User: The target is a DUF1801 domain-containing protein from Flavobacteriaceae.

Target sequence: MKTIDGYIDEASEVTIPIISHLRVLIHKASPEITENIKWNSPSFELDGKIICSIMAFKKHVNFMFSHGKQFRDNPNLLVNIGEKFNMKGIKQITKISDLPDDKILIKYIQEAVRFSKGY

Starting nanobody, numbered sequentially: DVQLVESGGGLVQAGGSLGLSCAASGTISYVLAMGWYRQAPGKQREMVATSTSRGYAIYADSAKGRFTISRDNAKNTVYLQMNSLKPEDTAVYYCNYDALGSTGKDREYWGQGTQVTVSS

This is the structural model for those sequences.
């Protein structure tokens, strides 16, 4: 069985705090979000739709939103990851201070949820 | 190893105020979030307020403008100031900490709960 806990068990010491920080923020931002593993990476979902995902590497993390190109707020704060996947995210996170402020992260998560619901 | 103790609950009339506190006993190496949930009889537990690891406060819609979360990191204590209380706020209030454990795994800690009763 694949779980985010299992993913963290295999993650590097550098990335574990980053994964955990994002995981907690996601659930605090939108309690309805559920956890899954897709493409061997943490997937955060609402009603079967991917809201955001975490991809951890040996020394960095990428945090991606499924439809980030269509965000209304602050679209220029996100960088495209994988143009074929229509995703935006924050690349090359090596420490917590590489992330935007928690207020901004929560806005991104909540906007992705709003978009998923058809707004 | 870690125990959370809530205090400050009680009976209050509608329109009144209460302050809750939650102190952690034991060592928490890295706090990811700390906050308050509540559960009324027959309902599911719901988030009321959370303070993120970097100090940003998140409130449920029912709490915005009336409740304020704060913390004292030196005392390992989180507070909830509840103003303009309504009968609908009647519930058991639980403090919650999310932390990164010493082994690198996430830990979730819950208090035993404190009753808040708001009479009309």
């Amino acid at each position: 069985m694949k779980t985010i806990d299992g993913y963290i068990d295999e993650a590097s010491e550098v990335t574990i705090p980053i994964i955990s920080h994002l995981r907690v923020l996601i659930h605090k931002a939108s309690p309805e979000i559920t956890e899954n593993i897709k493409w061997n990476s943490p997937s955060f979902e609402l009603d079967g739709k991917i809201i955001c995902s975490i991809m951890a590497f040996k020394k960095h993390v990428n945090f991606m939103f499924s439809h980030g190109k269509q965000f209304r707020d602050n679209p220029n704060l996100l960088v495209n990851i994988g143009e074929k996947f229509n995703m935006k995210g924050i690349k090359q996170i090596t420490k917590i201070s590489d992330l935007p402020d928690d207020k901004i992260l929560i806005k991104y998560i909540q906007e992705a949820v709003r978009f998923s619901k058809g707004y | 190893d870690v125990q959370l103790v809530e205090s400050g609950g009680g009976l209050v009339q509608a329109g009144g105020s209460l302050g809750l506190s939650c102190a952690a006993s034991g060592t928490i190496s890295y706090v990811l979030a700390m906050g308050w949930y509540r559960q009324a009889p027959g309902k599911q537990r719901e988030m009321v307020a959370t303070s993120t690891s970097r100090g940003y406060a998140i409130y449920a819609d029912s709490a915005k403008g009336r409740f304020t979360i704060s913390r004292d990191n030196a005392k390992n204590t989180v507070y909830l100031q509840m103003n303009s209380l309504k009968p609908e706020d009647t519930a058991v209030y639980y403090c919650n900490y999310d932390a990164l454990g010493s082994t690198g795994k996430d830990r979730e800690y819950w208090g035993q709960g404190t009753q808040v009763t708001v009479s009309s």

Reply: All structures and outcomes here are computed predictions, not assay measurements.

User: What does the swap T52V do to the binder?

Reply: T52, in CDR2, rests against the target's L25 and D102 and hydrogen-bonds to D102. With valine, predicted binding is greatly reduced, and no reliable pose emerges. Valine is about threonine's size but has no hydroxyl, so the lost hydrogen bond is the likely cause.

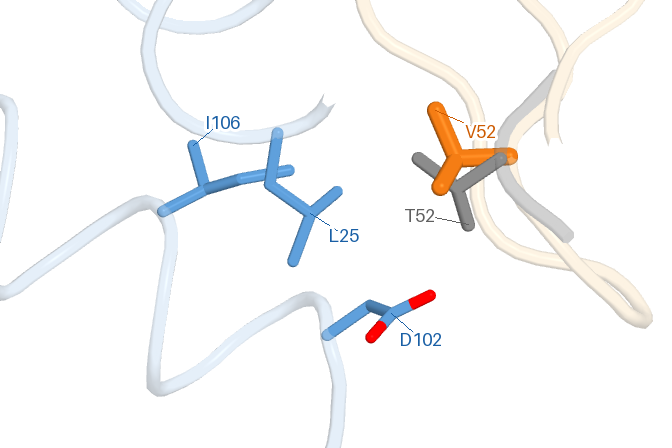
T52V is overlaid on the starting pose, with the old side chain gray, the new one orange, and target L25, D102 and I106 blue. In every panel, a dashed line is a polar contact in that particular model; some don't hold up in repeat predictions, and the text doesn't count them.

User: What about Y56E?

Reply: Y56, also in CDR2, lies against target D102, K103 and I106. The variant underperforms badly in silico and cannot be placed with confidence. Glutamate probably gives up the ring's broad packing while bringing a negative charge beside D102.

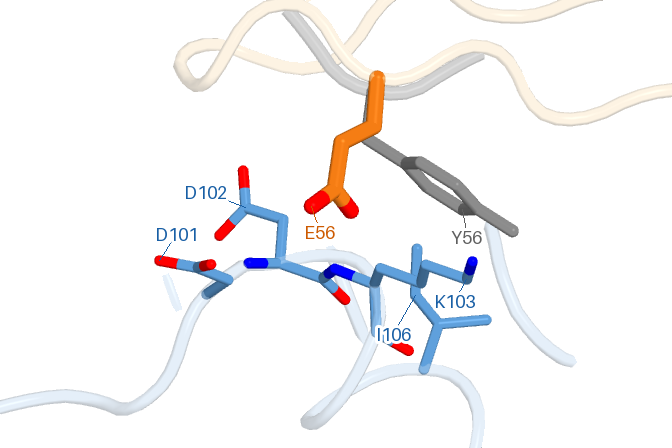
Y56E is overlaid on the starting pose near target D102, K103 and I106.

User: How does Y30I fare?

Reply: Y30, in CDR1, only grazes target I96. Predicted binding is sharply reduced, with no dependable pose. So slight a contact does not explain the loss.

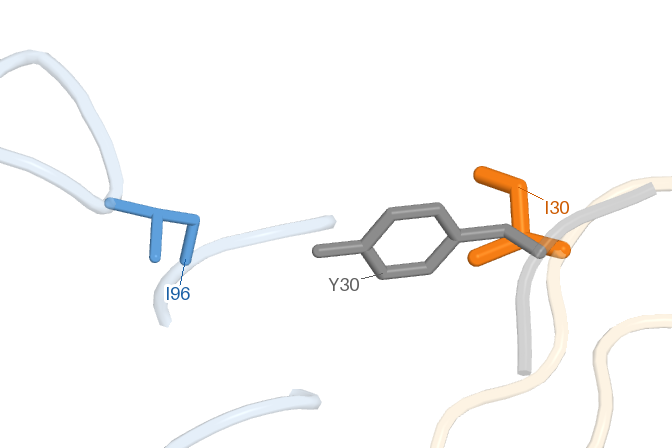
Y30I appears beside target I96, superimposed on the starting pose.

User: And R54L/I58R together?

Reply: Both sit in CDR2. R54 contacts target H21, I96 and D101, forms a salt bridge with D102, and hydrogen-bonds to the backbone of I96 and P100. I58 touches target K28 and I106. The pair heavily underperforms in silico, leaving the pose uncertain. Leucine cannot make arginine's polar bonds, and the new arginine may repel K28, but this step cannot separate the effects.

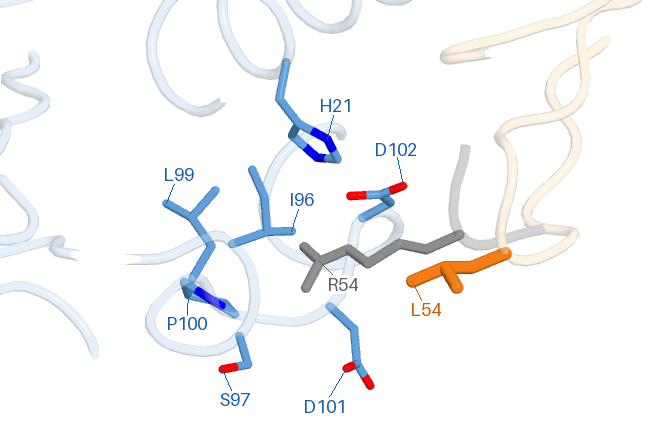
R54L is overlaid on the starting pose among target H21, I96, P100, D101 and D102.

User: What happens with A33D?

Reply: A33, in CDR1, lightly brushes target V24 and K28. Predicted binding is much reduced, and no convincing complex forms. Although K28 offers an opposite charge, there may be too little room or water here for a carboxylate.

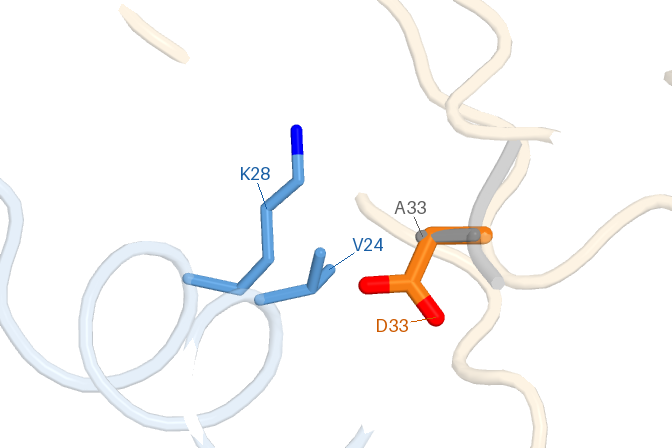
A33D is shown on the starting pose with target V24 and K28.

User: How about L100V?

Reply: L100, in CDR3, leans on target P17. Valine underperforms by a wide margin in silico and yields no trustworthy pose. It is still hydrophobic, but may be too short to reach the proline ring.

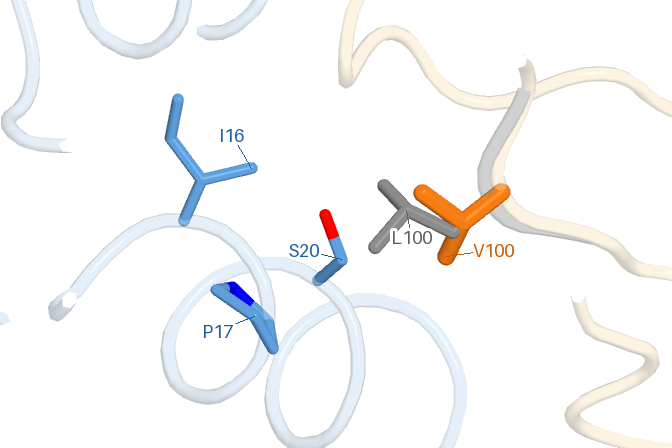
L100V is superimposed on the starting pose near target I16, P17 and S20.

User: What comes of T52K/K105R?

Reply: T52 touches target L25 and bonds to D102, while K105, in CDR3, makes a salt bridge with target D9. Predicted binding is severely reduced, with the pose unresolved. Lysine may be too long for threonine's niche despite its attraction to D102, though K105R could also contribute.

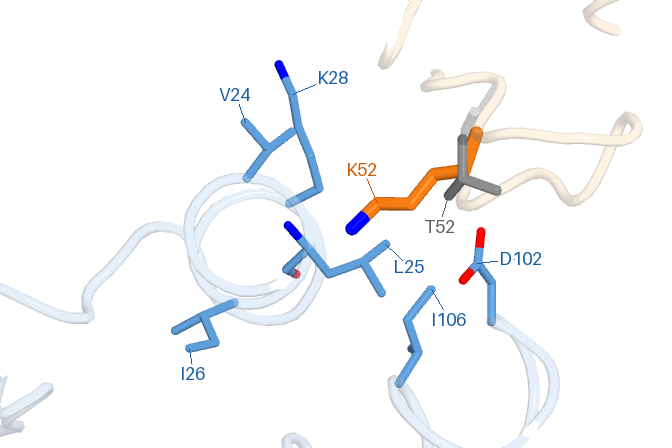
T52K is overlaid on the starting pose amid target L25, K28, D102 and I106.

User: And T50D?

Reply: T50, in CDR2, sits against target K28. This swap strongly underperforms in silico and gives no reliable pose, so the starting design remains the incumbent. The binder's D98 already pairs with K28, and burying another acid nearby plausibly costs more than it returns.

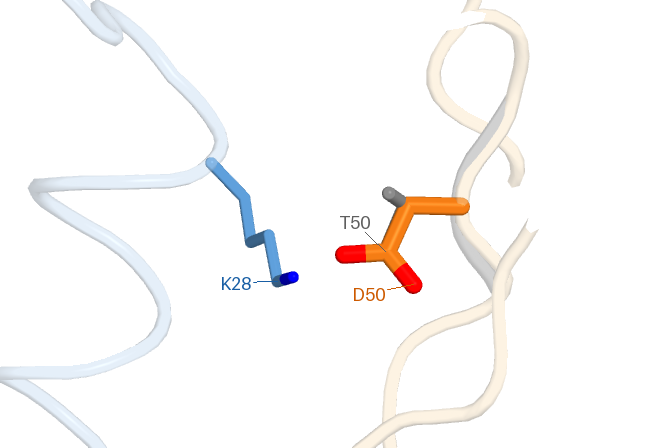
T50D appears on the starting pose next to target K28.

User: What does S53Y do?

Reply: S53, in CDR2, hydrogen-bonds to target H21. Predicted binding is reduced. Tyrosine packs against H21 and I96, but the hydrogen bond disappears, as do binder R54's contact with H21 and binder D106's hydrogen bond to target S20. The bulky ring may unsettle the surrounding fit.

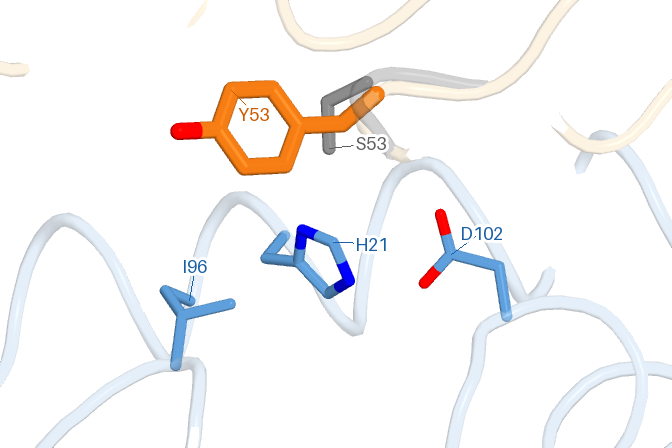
S53Y is shown with target H21, I96 and D102.

User: How does D98N fare?

Reply: D98, in CDR3, touches target V24 and forms a salt bridge with K28. Predicted binding is improved, and this variant becomes the incumbent. Asparagine keeps the V24 contact and hydrogen-bonds to K28. Binder residues closely surround that lysine, so a neutral partner may be preferable because it sheds water more easily than a charged one.

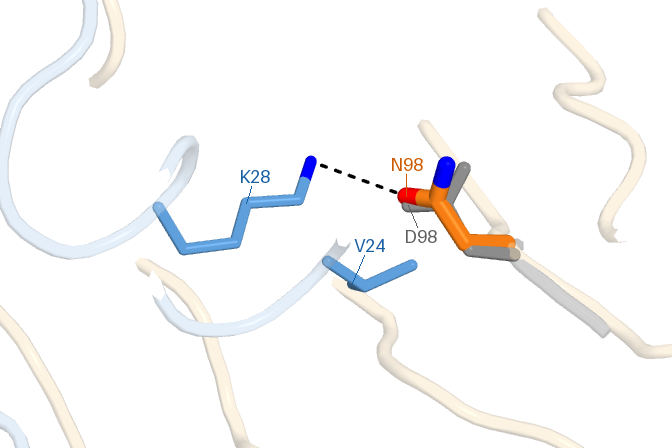
D98N is shown with target V24 and K28.

User: What about adding R54N/K105E to that?

Reply: R54 bonds to the target's backbone and D102, and K105 pairs with target D9. The variant greatly underperforms the incumbent in silico, without a credible pose. Asparagine lacks arginine's reach and charge, and glutamate would face another acid. Either could be responsible.

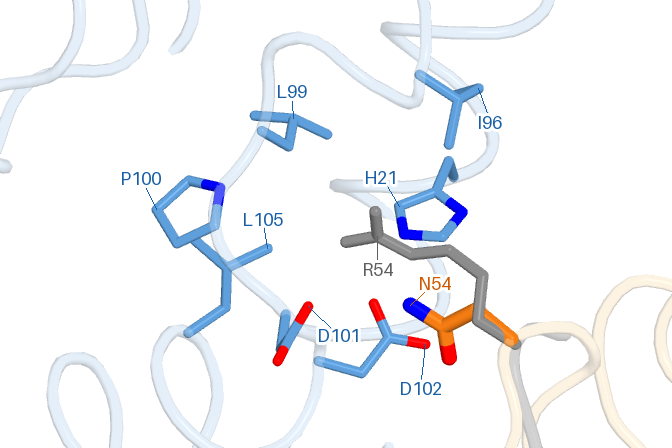
R54N is overlaid on the incumbent's pose near target H21, I96, P100 and D102.

User: And S53L/D106G?

Reply: S53 hydrogen-bonds to target H21. D106, in CDR3, contacts target S20 and forms a salt bridge with R23, but also lies near the like-charged D5. The pair outperforms the incumbent in silico and is carried forward with D98N.

Leucine nestles against H21 and I96, while glycine makes no lasting contact. Binder L100 gains contact with S20, and binder R54 loses H21. Added hydrophobic packing, relief of repulsion from D5, or both may explain the gain, since neither swap is tested alone.

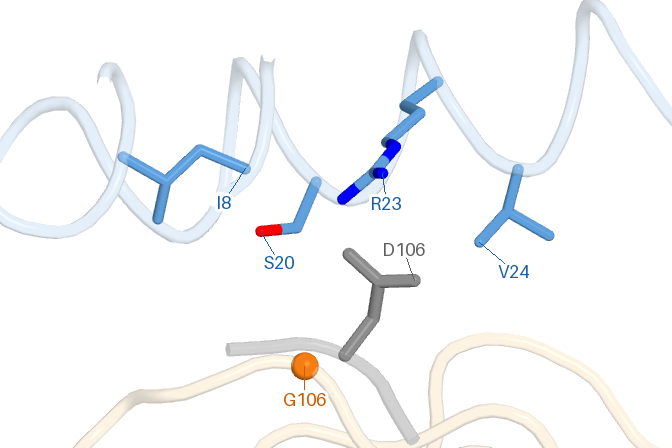
D106G is shown with target I8, S20, R23 and V24.

User: What is the effect of R54D/Y56S?

Reply: R54 now bonds to the backbone of target I96, L99 and P100 as well as to D102, and Y56 covers target D102, K103 and I106. Predicted binding is drastically reduced, and the binder finds no clear placement. Aspartate probably repels the acidic D101 and D102, while serine offers little packing surface. Their shares of the loss are unknown.

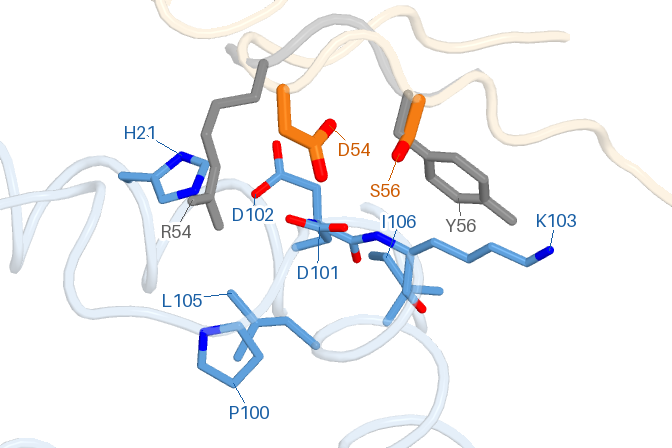
R54D/Y56S is overlaid on the incumbent's pose near target D101, D102, K103 and I106.

User: How about L32N/Y56D?

Reply: L32, in CDR1, rests on target S20 and V24, and Y56 on D102, K103 and I106. This step underperforms severely in silico, with no dependable pose. Both swaps trade a good packing group for a small polar one, and the aspartate may also repel D102, so either could matter.

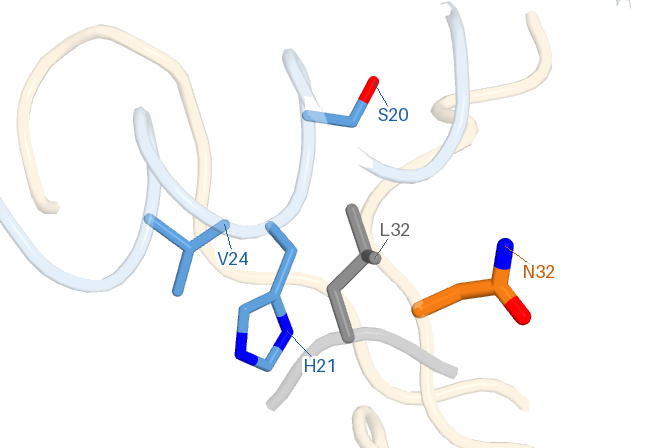
L32N is shown with target S20, H21 and V24.

User: What does L53H do?

Reply: L53 lies against target H21 and I96. Predicted binding is greatly reduced. The binder adopts a different pose, in which histidine merely skims target D5. Together with the tyrosine result, this suggests that the site suits an aliphatic side chain better than a ring.

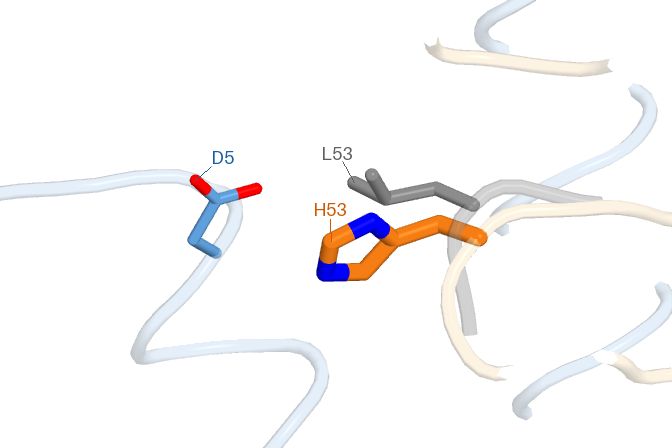
L53H appears near target D5, with the old binder laid onto the new pose.

User: And L100Y?

Reply: L100 contacts target P17 and S20. Tyrosine underperforms heavily in silico. It keeps both contacts and adds target I16, but binder L53 loses touch with target I96. The larger ring may shift the binder, although the contacts hardly explain so large a drop.

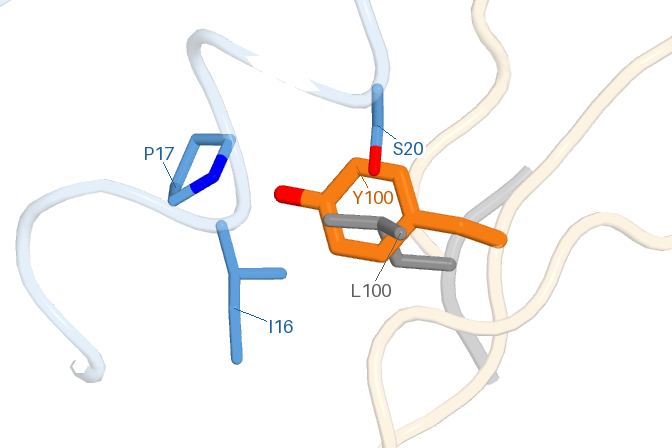
L100Y is shown with target I16, P17 and S20.

User: Which design comes out best overall?

Reply: It is S53L/D98N/D106G, which far outperforms the start in silico and has a confidently predicted interface.

Final sequence: DVQLVESGGGLVQAGGSLGLSCAASGTISYVLAMGWYRQAPGKQREMVATSTLRGYAIYADSAKGRFTISRDNAKNTVYLQMNSLKPEDTAVYYCNYNALGSTGKGREYWGQGTQVTVSS

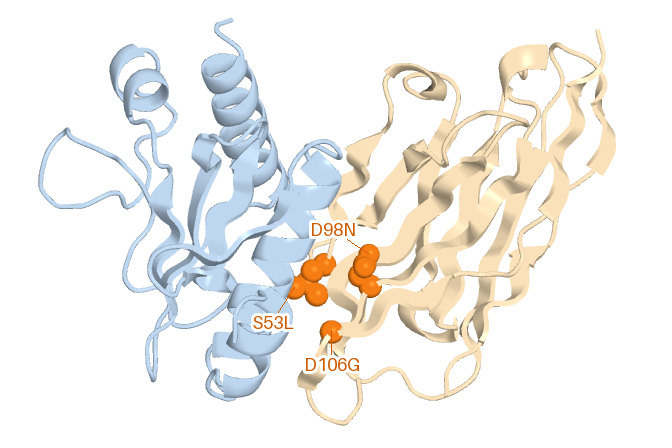
The whole final complex has the target in pale blue and the binder in pale orange, with side chains that differ from the start as orange spheres.

User: What does this target want from a binder?

Reply: The predictions favor a CDR2 that combines polar bonds with packing around target D102. That means a small hydroxyl side chain at binder position 52 and an aromatic ring at 56. The long, positive R54 also appears central, and I58 and K105 seem worth keeping, though these three change only in paired swaps.

Around target K28, the predictions favor neutral partners: binder Y37, N96 and N98 supply hydrogen bonds, while T50 and I58 supply packing. Leucine suits binder position 53 against target H21 and I96, position 100 against P17 and S20, and probably position 32 against S20 and V24. The salt bridge from binder position 106 appears dispensable, at least alongside L53.

The swaps to avoid, by these predictions, are acids facing target K28 or D102, rings at binder position 53, and a shorter or bulkier side chain at 100. Lightly contacting positions also call for care, since predicted binding falls steeply with both Y30I and A33D.